# Reading an antibody interface with the exodeoxyribonuclease 7 small subunit

A lone lysine stands among glutamates, glutamines and leucines on a mostly helical face of the exodeoxyribonuclease 7 small subunit from Chloroflexota. That face is the site for a designed antibody Fv.

Target sequence: MATQALDNLTFEEAYAQLETIVGKLEGSNLALDESLALFEQGQALAAYCQKLLEGAELRVTQLTGDTSGFQALDE

Starting design: VH: EVQLVESGGGLVQPGGSLRLSCAASGFTFSDYDMNWVRQAPGKGLEWVSWINKSGGATYYADSVKGRFTISRDNAKNSLSLQMNSLRDEDTAVYYCARLDLSRPYGDGYVWGQGTTVTVSS VL: DIQMTQSPSSVSASVGDRVTITCRASQGILSFLAWYQQKPGKAPKFLIYAASNLASGVPSRFSGSGSGTDFTLTISSLQPEDFATYYCLQDYFGPITFGGGTKVEIK

A model of the two together, with the target as the first chain:
């Protein structure tokens, strides 16, 4: 099943979407295929949130003067 | 019966502020995510903001980010929208809405009567 | 954001006619699609949830169908009280978004 493209979301937006997916899954009225699709979307959002947190950590490192040898990141 | 009643609309100059309120009754308010939705004159509906049942997560339309703040008080069964730095394009009828497909049956969609915000110089 | 495209933008029909309104999502939304009715000066009235389920108190002449990207609202026999604008909305992903509306006019 295809997941949604996530590359335009901020962390806060992605987190809010994850909350809505959890709410939908807690409801008991979904078809199995719909539950699986939502679960996969939730996993993609969680991974995306983690990726954004790792990027924020890198920017903090750069701001603390640890910028020697910095290269454009490929992620 | 399930009811949502909006209040706090009015006439305001650009750059001004208003706070909208929504009183909920007839259901367990703290069990539901809540939304603000608006409708400009002669236009369709536009979603404005969402808040989860606890108030711990919020989400905003790009057009209002940084200017509007959604909040809720579950003890008072009320939803609020603080609107700052208002612009002409914010002129609309604002609806408080329960838009939650996670509940069984068709009573997951509930709208208030709306409150009118007019932003003009 | 998921765009919802409604067609037609308006339709003029007689009492008793079958009216069909379509809504297309810019990406798959499973069945997370609702339809609502709005008359001038009134708040929206909920008609269909989860693409095909009739809301409580809504007459059986209304029906919804579709999943994925293509959805249809049908009024099987138009009545005078059905003069209104009809909107779809999705609440699958991202901000909730609404179709542009279909105005149903009765001759």
């Amino acid at each position: 099943m295809a997941t949604q493209a996530l590359d335009n979301l901020t962390f806060e937006e992605a987190y809010a979407q994850l909350e809505t997916i959890v709410g939908k899954l807690e409801g008991s009225n979904l078809a199995l295929d719909e539950s699986l699709a939502l679960f996969e979307q939730g996993q993609a959002l969680a991974a995306y949130c983690q990726k954004l947190l790792e990027g924020a950590e890198l920017r903090v490192t750069q701001l603390t003067g640890d910028t020697s040898g910095f290269q454009a990141l490929d992620e | 019966e399930v009811q949502l009643v909006e209040s706090g609309g009015g006439l305001v100059q650009p750059g001004g502020s208003l706070r909208l309120s929504c009183a909920a009754s007839g259901f367990t308010f703290s069990d539901y995510d809540m939304n603000w939705v608006r409708q400009a004159p002669g236009k369709g509906l536009e979603w404005v903001s969402w808040i989860n049942k606890s108030g711990g997560a919020t989400y905003y339309a790009d057009s209002v980010k940084g200017r509007f703040t959604i909040s809720r008080d579950n003890a008072k069964n009320s939803l609020s929208l603080q609107m700052n730095s208002l612009r002409d394009e914010d002129t609309a009828v604002y609806y408080c809405a329960r838009l939650d497909l996670s509940r069984p049956y068709g009573d997951g969609y509930v709208w208030g009567q709306g409150t009118t915000v007019t932003v003009s110089s | 954001d998921i765009q919802m495209t409604q067609s037609p933008s308006s339709v003029s029909a007689s009492v008793g006619d079958r009216v069909t309104i379509t809504c297309r999502a810019s990406q798959g939304i499973l069945s997370f699609l609702a339809w609502y009715q709005q008359k001038p000066g009134k708040a929206p009235k909920f008609l269909i949830y989860a693409a095909s389920n009739l809301a409580s108190g809504v007459p059986s002449r209304f029906s919804g169908s579709g999943s994925g990207t293509d959805f249809t609202l049908t009024i099987s026999s138009l009545q005078p009280e059905d003069f209104a604008t009809y909107y779809c909305l999705q609440d699958y992903f991202g901000p909730i978004t609404f179709g542009g509306g279909t105005k149903v006019e009765i001759k």

All structures and binding effects here are computed predictions, not measurements. The prefixes H: and L: mark the binder's heavy and light chains, and unprefixed residues belong to the target. Numbering is sequential along each chain. Each candidate is made from and compared with the current lead, initially the starting design.

## Candidate 1

Does binding survive changing H:asparagine 52 to tryptophan and H:serine 102 to glycine?

Prediction: it weakens, and the current lead stays.

In CDR-H2, H:Asn52 hydrogen-bonds to Glu19, while H:Ser102 in CDR-H3 rests against Gly23. The candidate cannot be placed reliably. A bulky ring may fit poorly where a small amide sits, but either change could be responsible.

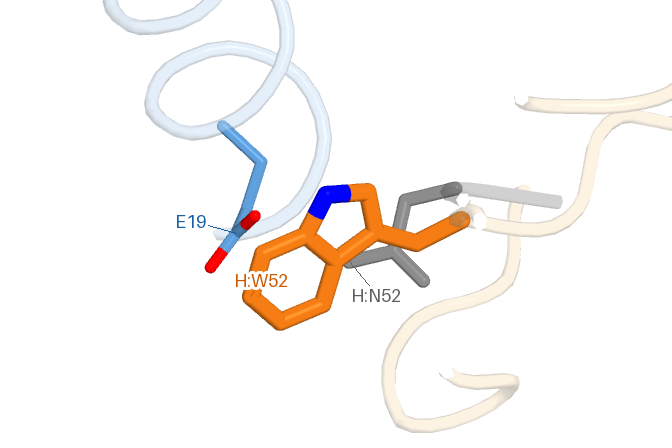
H:asparagine 52 to tryptophan is laid onto the earlier pose near Glu19, with the old side chain gray, the new orange and the target blue. Here and below, any dashes link polar atoms that lie close in one sampled model; the description keeps to bonds found in a majority of the models.

## Candidate 2

Is changing H:tyrosine 59 to serine worth pursuing?

Prediction: not for binding, which is about unchanged. Tyrosine stays.

The H:Tyr59 ring in CDR-H2 lies against Glu13 and Gln17, whereas the short serine makes no lasting contact. Those ring contacts apparently contribute little.

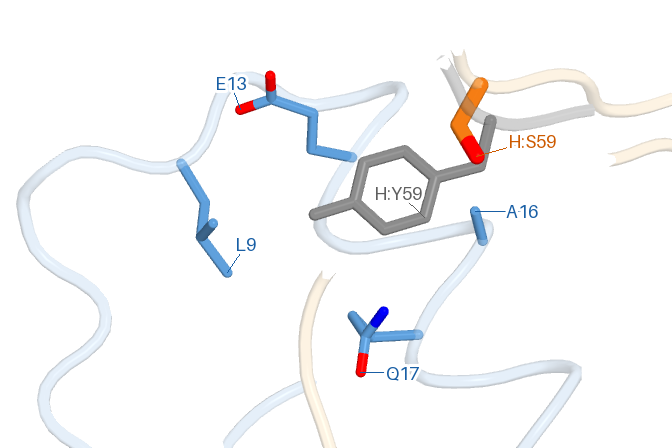
H:tyrosine 59 to serine is shown with Glu13, Ala16 and Gln17.

## Candidate 3

Does binding rise after changing H:proline 104 to aspartate and L:phenylalanine 93 to tryptophan?

Prediction: yes, it rises, and this becomes the current lead.

H:Asp104 hydrogen-bonds to Ser28, where proline has no stable contact. In CDR-L3, L:Trp93 keeps phenylalanine's contacts with Gln4, Gln17, Gln41 and Leu45 and adds Leu6 and Leu9. Its larger ring plausibly buries more hydrophobic surface, though neither change is tested alone.

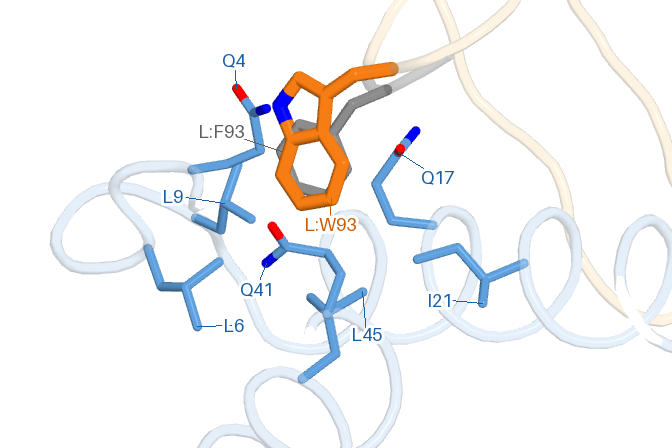
L:phenylalanine 93 to tryptophan is shown with Leu6, Leu9 and Leu45.

## Candidate 4

Does binding remain intact after changing H:asparagine 52 to aspartate and L:tyrosine 92 to phenylalanine?

Prediction: no, it weakens greatly. Both changes are dropped.

In the current lead, H:Asn52 bonds to Glu19 and L:Tyr92 leans on Leu38. Aspartate could repel Glu19, and phenylalanine lacks tyrosine's hydroxyl, but without a dependable pose the cause remains open.

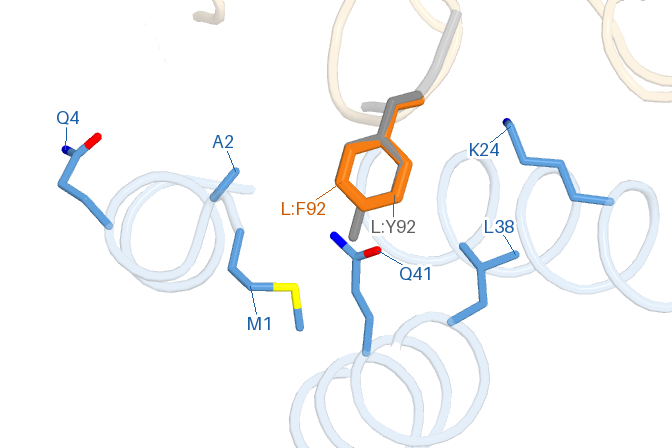
L:tyrosine 92 to phenylalanine is shown with Ala2, Gln4 and Leu38.

## Candidate 5

Is it worth changing H:aspartate 104 to alanine and L:tryptophan 93 to threonine?

Prediction: no, this binds far worse and is set aside.

Alanine's side chain cannot hydrogen-bond to Ser28, and threonine is probably too small to span Leu6, Leu9 and Leu45. The new pose is uncertain, so both losses are inferred.

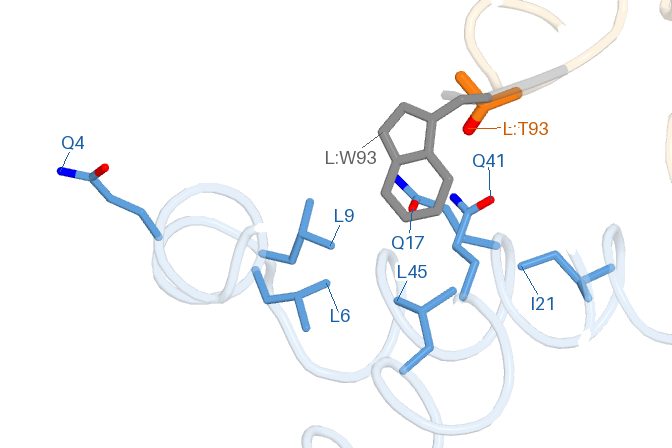
L:tryptophan 93 to threonine is shown with Leu6, Leu9, Gln17 and Leu45.

## Candidate 6

Does binding increase after changing L:tyrosine 92 to aspartate?

Prediction: no, it falls sharply, so tyrosine stays.

No trustworthy pose emerges. Replacing the ring against Leu38 with a short, charged group probably costs hydrophobic contact, and burying a carboxylate is generally unfavorable.

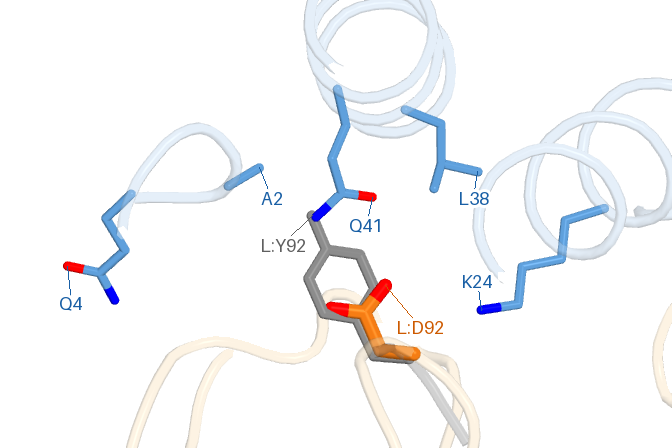
L:tyrosine 92 to aspartate is shown with Lys24 and Leu38.

## Candidate 7

Does binding hold up when L:tyrosine 92 changes to leucine?

Prediction: no, it weakens, and the change is dropped.

L:Leu92 meets Lys24 instead of Leu38, and its backbone hydrogen-bonds to Gln17. L:Asp91 gains a salt bridge with Lys24, while H:Trp50 loses contact with Thr20. The new contacts apparently fail to compensate, suggesting that hydrophobicity alone cannot replace tyrosine.

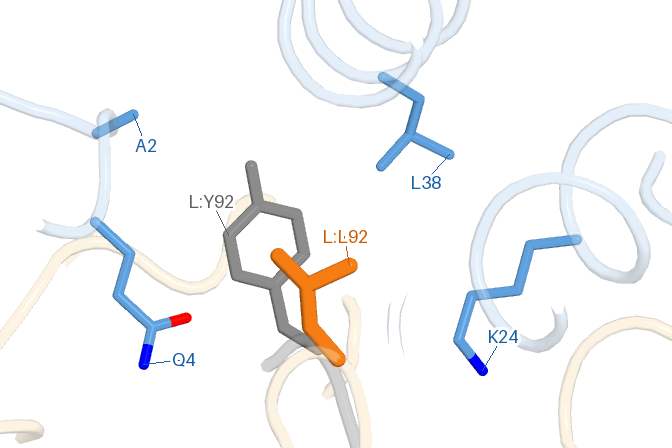
L:tyrosine 92 to leucine is shown with Lys24 and Leu38.

## Candidate 8

Is changing H:tryptophan 50 to methionine, L:phenylalanine 32 to tyrosine and L:tryptophan 93 to threonine worth pursuing?

Prediction: no, binding is far worse. The current lead stands.

H:Trp50 covers Ala16 and Thr20, L:Phe32 in CDR-L1 meets Lys24, Leu30 and Leu38, and L:Trp93 spans its leucine and glutamine patch. Altering these rings together may undo much of that packing, but the pose is unresolved and no single change can be blamed.

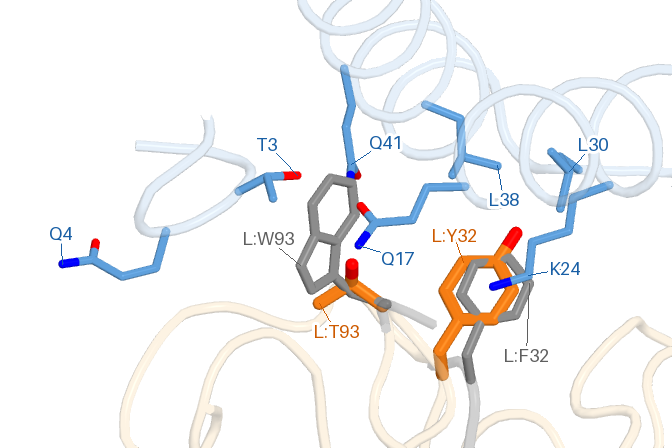
L:tryptophan 93 to threonine and L:phenylalanine 32 to tyrosine are shown with Gln17, Lys24 and Leu38.

## Candidate 9

Does binding rise after changing H:tryptophan 50 to phenylalanine, H:aspartate 104 to leucine and L:glycine 28 to valine?

Prediction: no, it falls, and none is kept.

The smaller H:Phe50 loses Ala16 and Thr20, and nonpolar H:Leu104 loses the Ser28 bond. L:Val28 only grazes Gln4, while H:Ser102 gains contact with Gly23. Together, the losses seem to outweigh the gains.

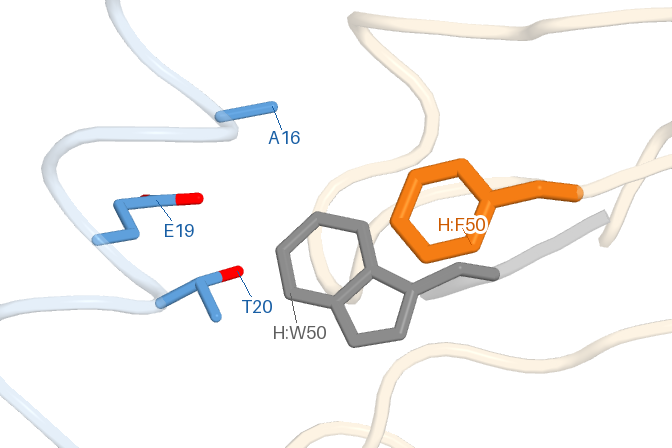
H:tryptophan 50 to phenylalanine is shown with Ala16, Glu19 and Thr20.

## Candidate 10

Does binding survive intact when L:aspartate 91 changes to glutamine?

Prediction: no, it weakens. The current lead is retained.

L:Asp91 hydrogen-bonds to Lys24 through its backbone. The candidate adopts a different pose, with the L:Gln91 backbone bonding to that of Leu6. The longer side chain may not fit the original arrangement.

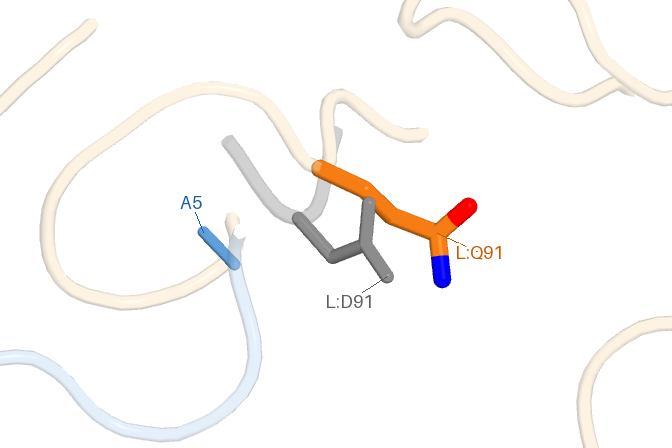
L:aspartate 91 to glutamine is shown near Ala5, with the old binder laid onto the new pose.

## Candidate 11

Is it worth changing H:threonine 58 to alanine and L:glycine 94 to valine?

Prediction: not for binding, which stays about level. Neither is carried forward.

H:Ala58 gives up a faint contact with Ala16. L:Val94 keeps the backbone bond to Gln17 and adds packing against Gln17 and Thr20. H:Asn52 settles against Glu19, but the like-charged H:Asp33 also nears that glutamate, so gains and costs may cancel.

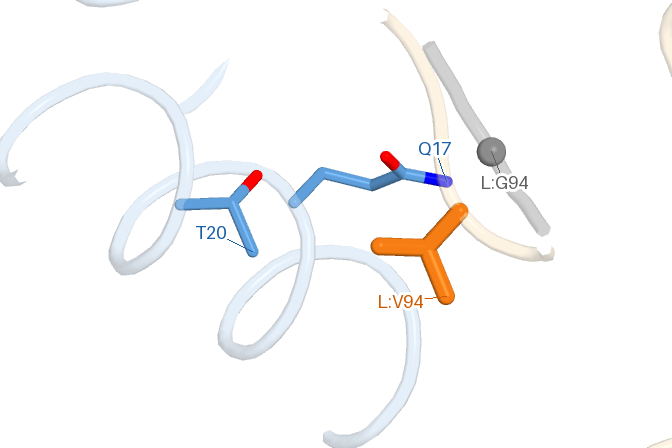
L:glycine 94 to valine is shown with Gln17 and Thr20.

## Candidate 12

Does binding increase after changing L:glycine 94 to leucine?

Prediction: yes, it rises, making this the current lead.

L:Leu94 preserves the backbone bond to Gln17 and lays its side chain across Ala16, Gln17 and Thr20. This change stands alone, so it earns the credit. Leucine reaches Ala16, unlike valine, and probably covers the helix face more fully.

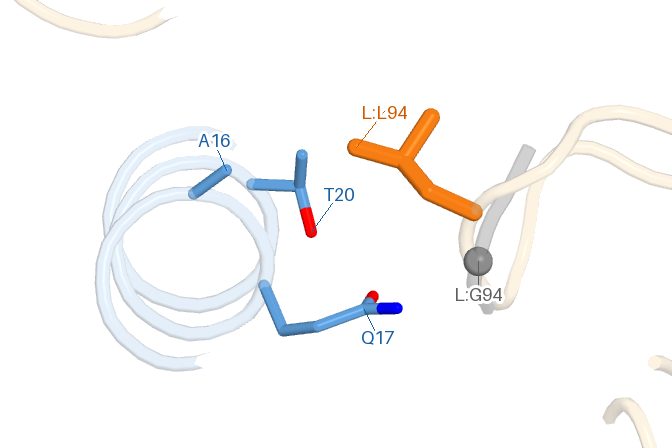
L:glycine 94 to leucine is shown with Ala16, Gln17 and Thr20.

## Candidate 13

Does binding survive changing H:serine 54 to asparagine, H:tyrosine 109 to aspartate and L:aspartate 91 to serine?

Prediction: yes, and it improves. All three enter the current lead.

Neither heavy-chain position steadily touches the target before or after, and L:Ser91 keeps the backbone bond to Lys24. Elsewhere, H:Arg103 gains a salt bridge with Glu34. That may help, but contacts at the changed positions do not explain the gain.

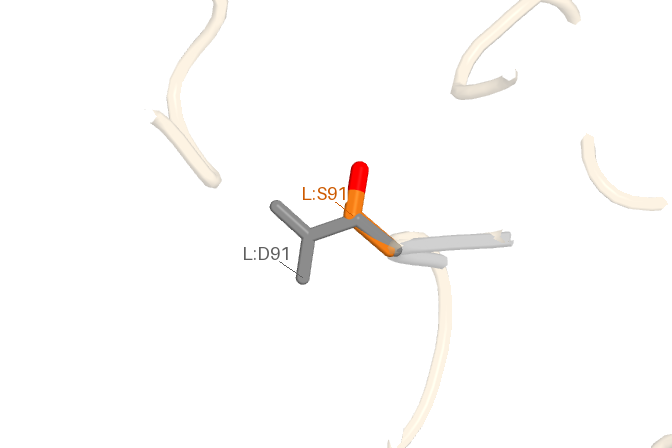
L:aspartate 91 to serine is shown with no target residue close enough to draw.

## Candidate 14

Is changing H:arginine 103 to lysine and H:tyrosine 105 to proline worth pursuing?

Prediction: not for binding, which is essentially unchanged. Neither is kept.

H:Lys103 retains the Glu34 salt bridge and trades a bond to the Asn29 backbone for contact with Leu30. H:Pro105 loses tyrosine's contact with Asn29, and H:Ser102 loses its bond to the Gly23 backbone. Either positive side chain appears acceptable at H:103.

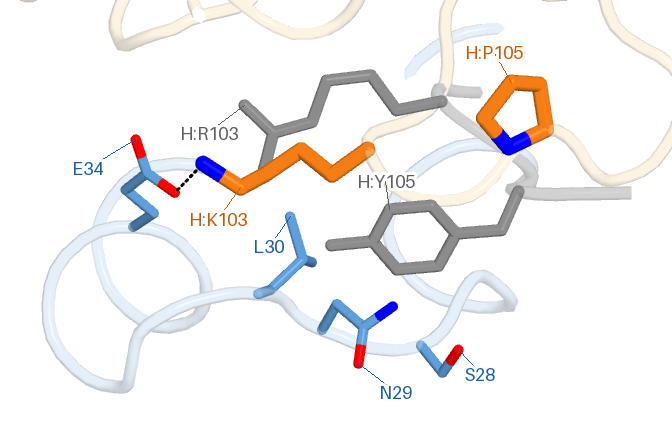
H:arginine 103 to lysine and H:tyrosine 105 to proline are shown with Asn29, Leu30 and Glu34.

## Candidate 15

Does binding rise after changing only H:tyrosine 105 to proline?

Prediction: no, it stays roughly flat, and tyrosine remains.

Proline leaves Asn29 and merely brushes Ser28. The H:Ser102 bond to Gly23 and the H:Arg103 salt bridge with Glu34 also disappear, suggesting that neither is essential.

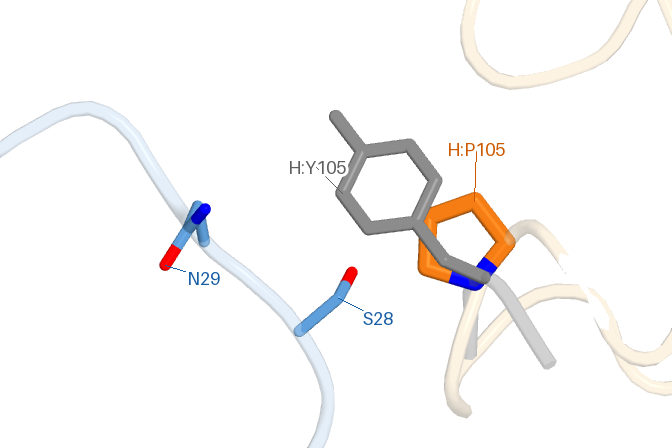
H:tyrosine 105 to proline is shown with Ser28 and Asn29.

## Candidate 16

Does binding remain intact after changing H:arginine 103 to asparagine, L:leucine 30 to aspartate and L:leucine 94 to threonine?

Prediction: no, it weakens greatly, and all are dropped.

H:Asn103 loses the bonds to Asn29 and Glu34, only skimming Ser28 and Leu30. L:Asp30 gives up Ala37 and Leu38 and puts negative charge against Glu34. L:Thr94 keeps just the backbone bond to Gln17, and H:Ser102 loses its Gly23 bond. Repulsion and lost packing plausibly combine, in unknown shares.

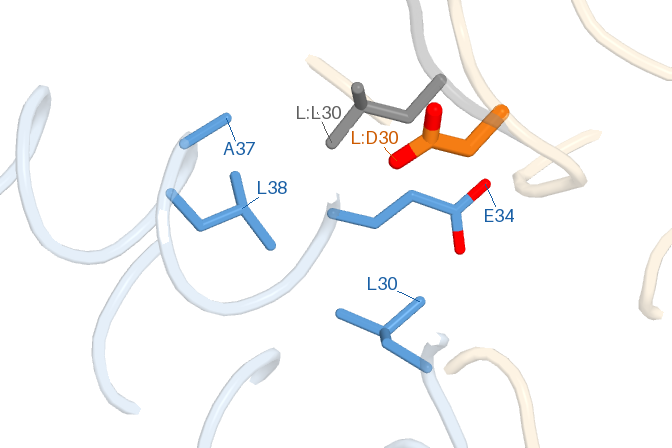
L:leucine 30 to aspartate is shown with Glu34, Ala37 and Leu38.

## Candidate 17

Is it worth changing L:phenylalanine 32 to glutamate and L:tryptophan 93 to alanine?

Prediction: no, this binds worse, so the current lead stays.

L:Glu32 keeps Lys24 but loses Leu38, and L:Ala93 replaces tryptophan's broad coverage with glancing contacts at Gln17 and Lys24. Hydrogen bonds from H:Ser102 to Gly23 and L:Gln27 to Gln4 vanish. H:Arg103 now meets Leu30 and L:Tyr92 bonds to Gln41, apparently too little to replace the rings.

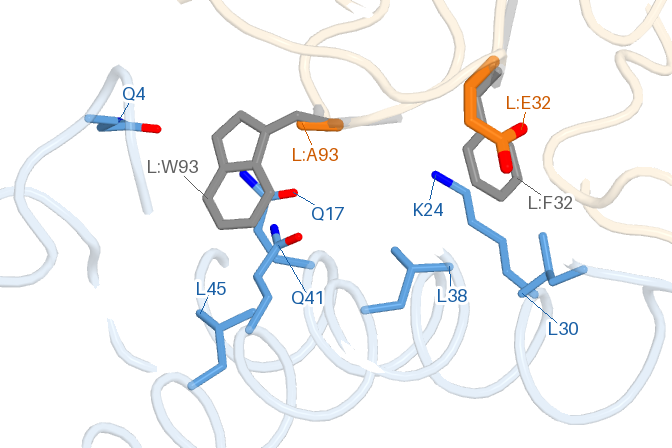
L:tryptophan 93 to alanine and L:phenylalanine 32 to glutamate are shown with Gln17, Lys24, Leu38 and Leu45.

## What this target wants from a binder

Candidate 13 is the best overall, predicted to bind far better than the start, with moderate confidence in its modelled interface. It carries H:Asn54, H:Asp104, H:Asp109, L:Ser91, L:Trp93 and L:Leu94.

Final design: VH: EVQLVESGGGLVQPGGSLRLSCAASGFTFSDYDMNWVRQAPGKGLEWVSWINKNGGATYYADSVKGRFTISRDNAKNSLSLQMNSLRDEDTAVYYCARLDLSRDYGDGDVWGQGTTVTVSS VL: DIQMTQSPSSVSASVGDRVTITCRASQGILSFLAWYQQKPGKAPKFLIYAASNLASGVPSRFSGSGSGTDFTLTISSLQPEDFATYYCLQSYWLPITFGGGTKVEIK

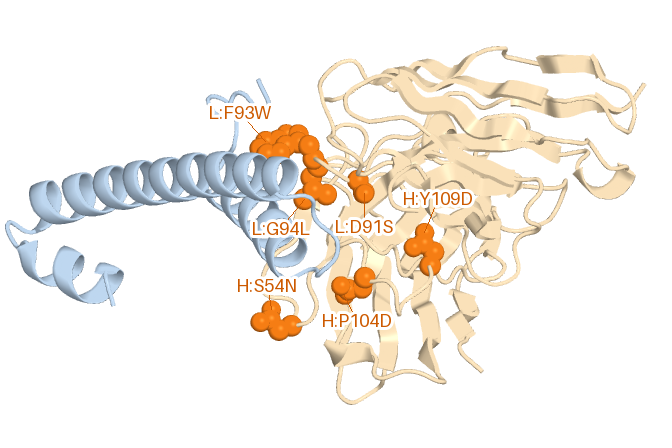
The final complex shows the target in pale blue, the binder in pale orange and side chains differing from the start as orange spheres.

The predictions favor an interface centered on CDR-L3. Single changes support tyrosine at L:92 against Leu38, and leucine at L:94 across Ala16, Gln17 and Thr20. Combined changes suggest a large aromatic at L:93 reaching Leu6 and Leu45, and a short residue at L:91, whose backbone bonds to Lys24.

Around this center, and less certainly, they favor tryptophan at H:50 over Ala16 and Thr20, hydrophobic residues at L:30 and L:32 beside Leu38, a neutral hydrogen-bond donor at H:52 facing Glu19, and a polar residue at H:104. H:59 and H:105 appear tolerant, and H:103 accepts arginine or lysine near Glu34.

The predictions argue against shrinking the central aromatics, putting glutamine at L:91, or placing negative charge beside Glu19, Glu34 or Leu38.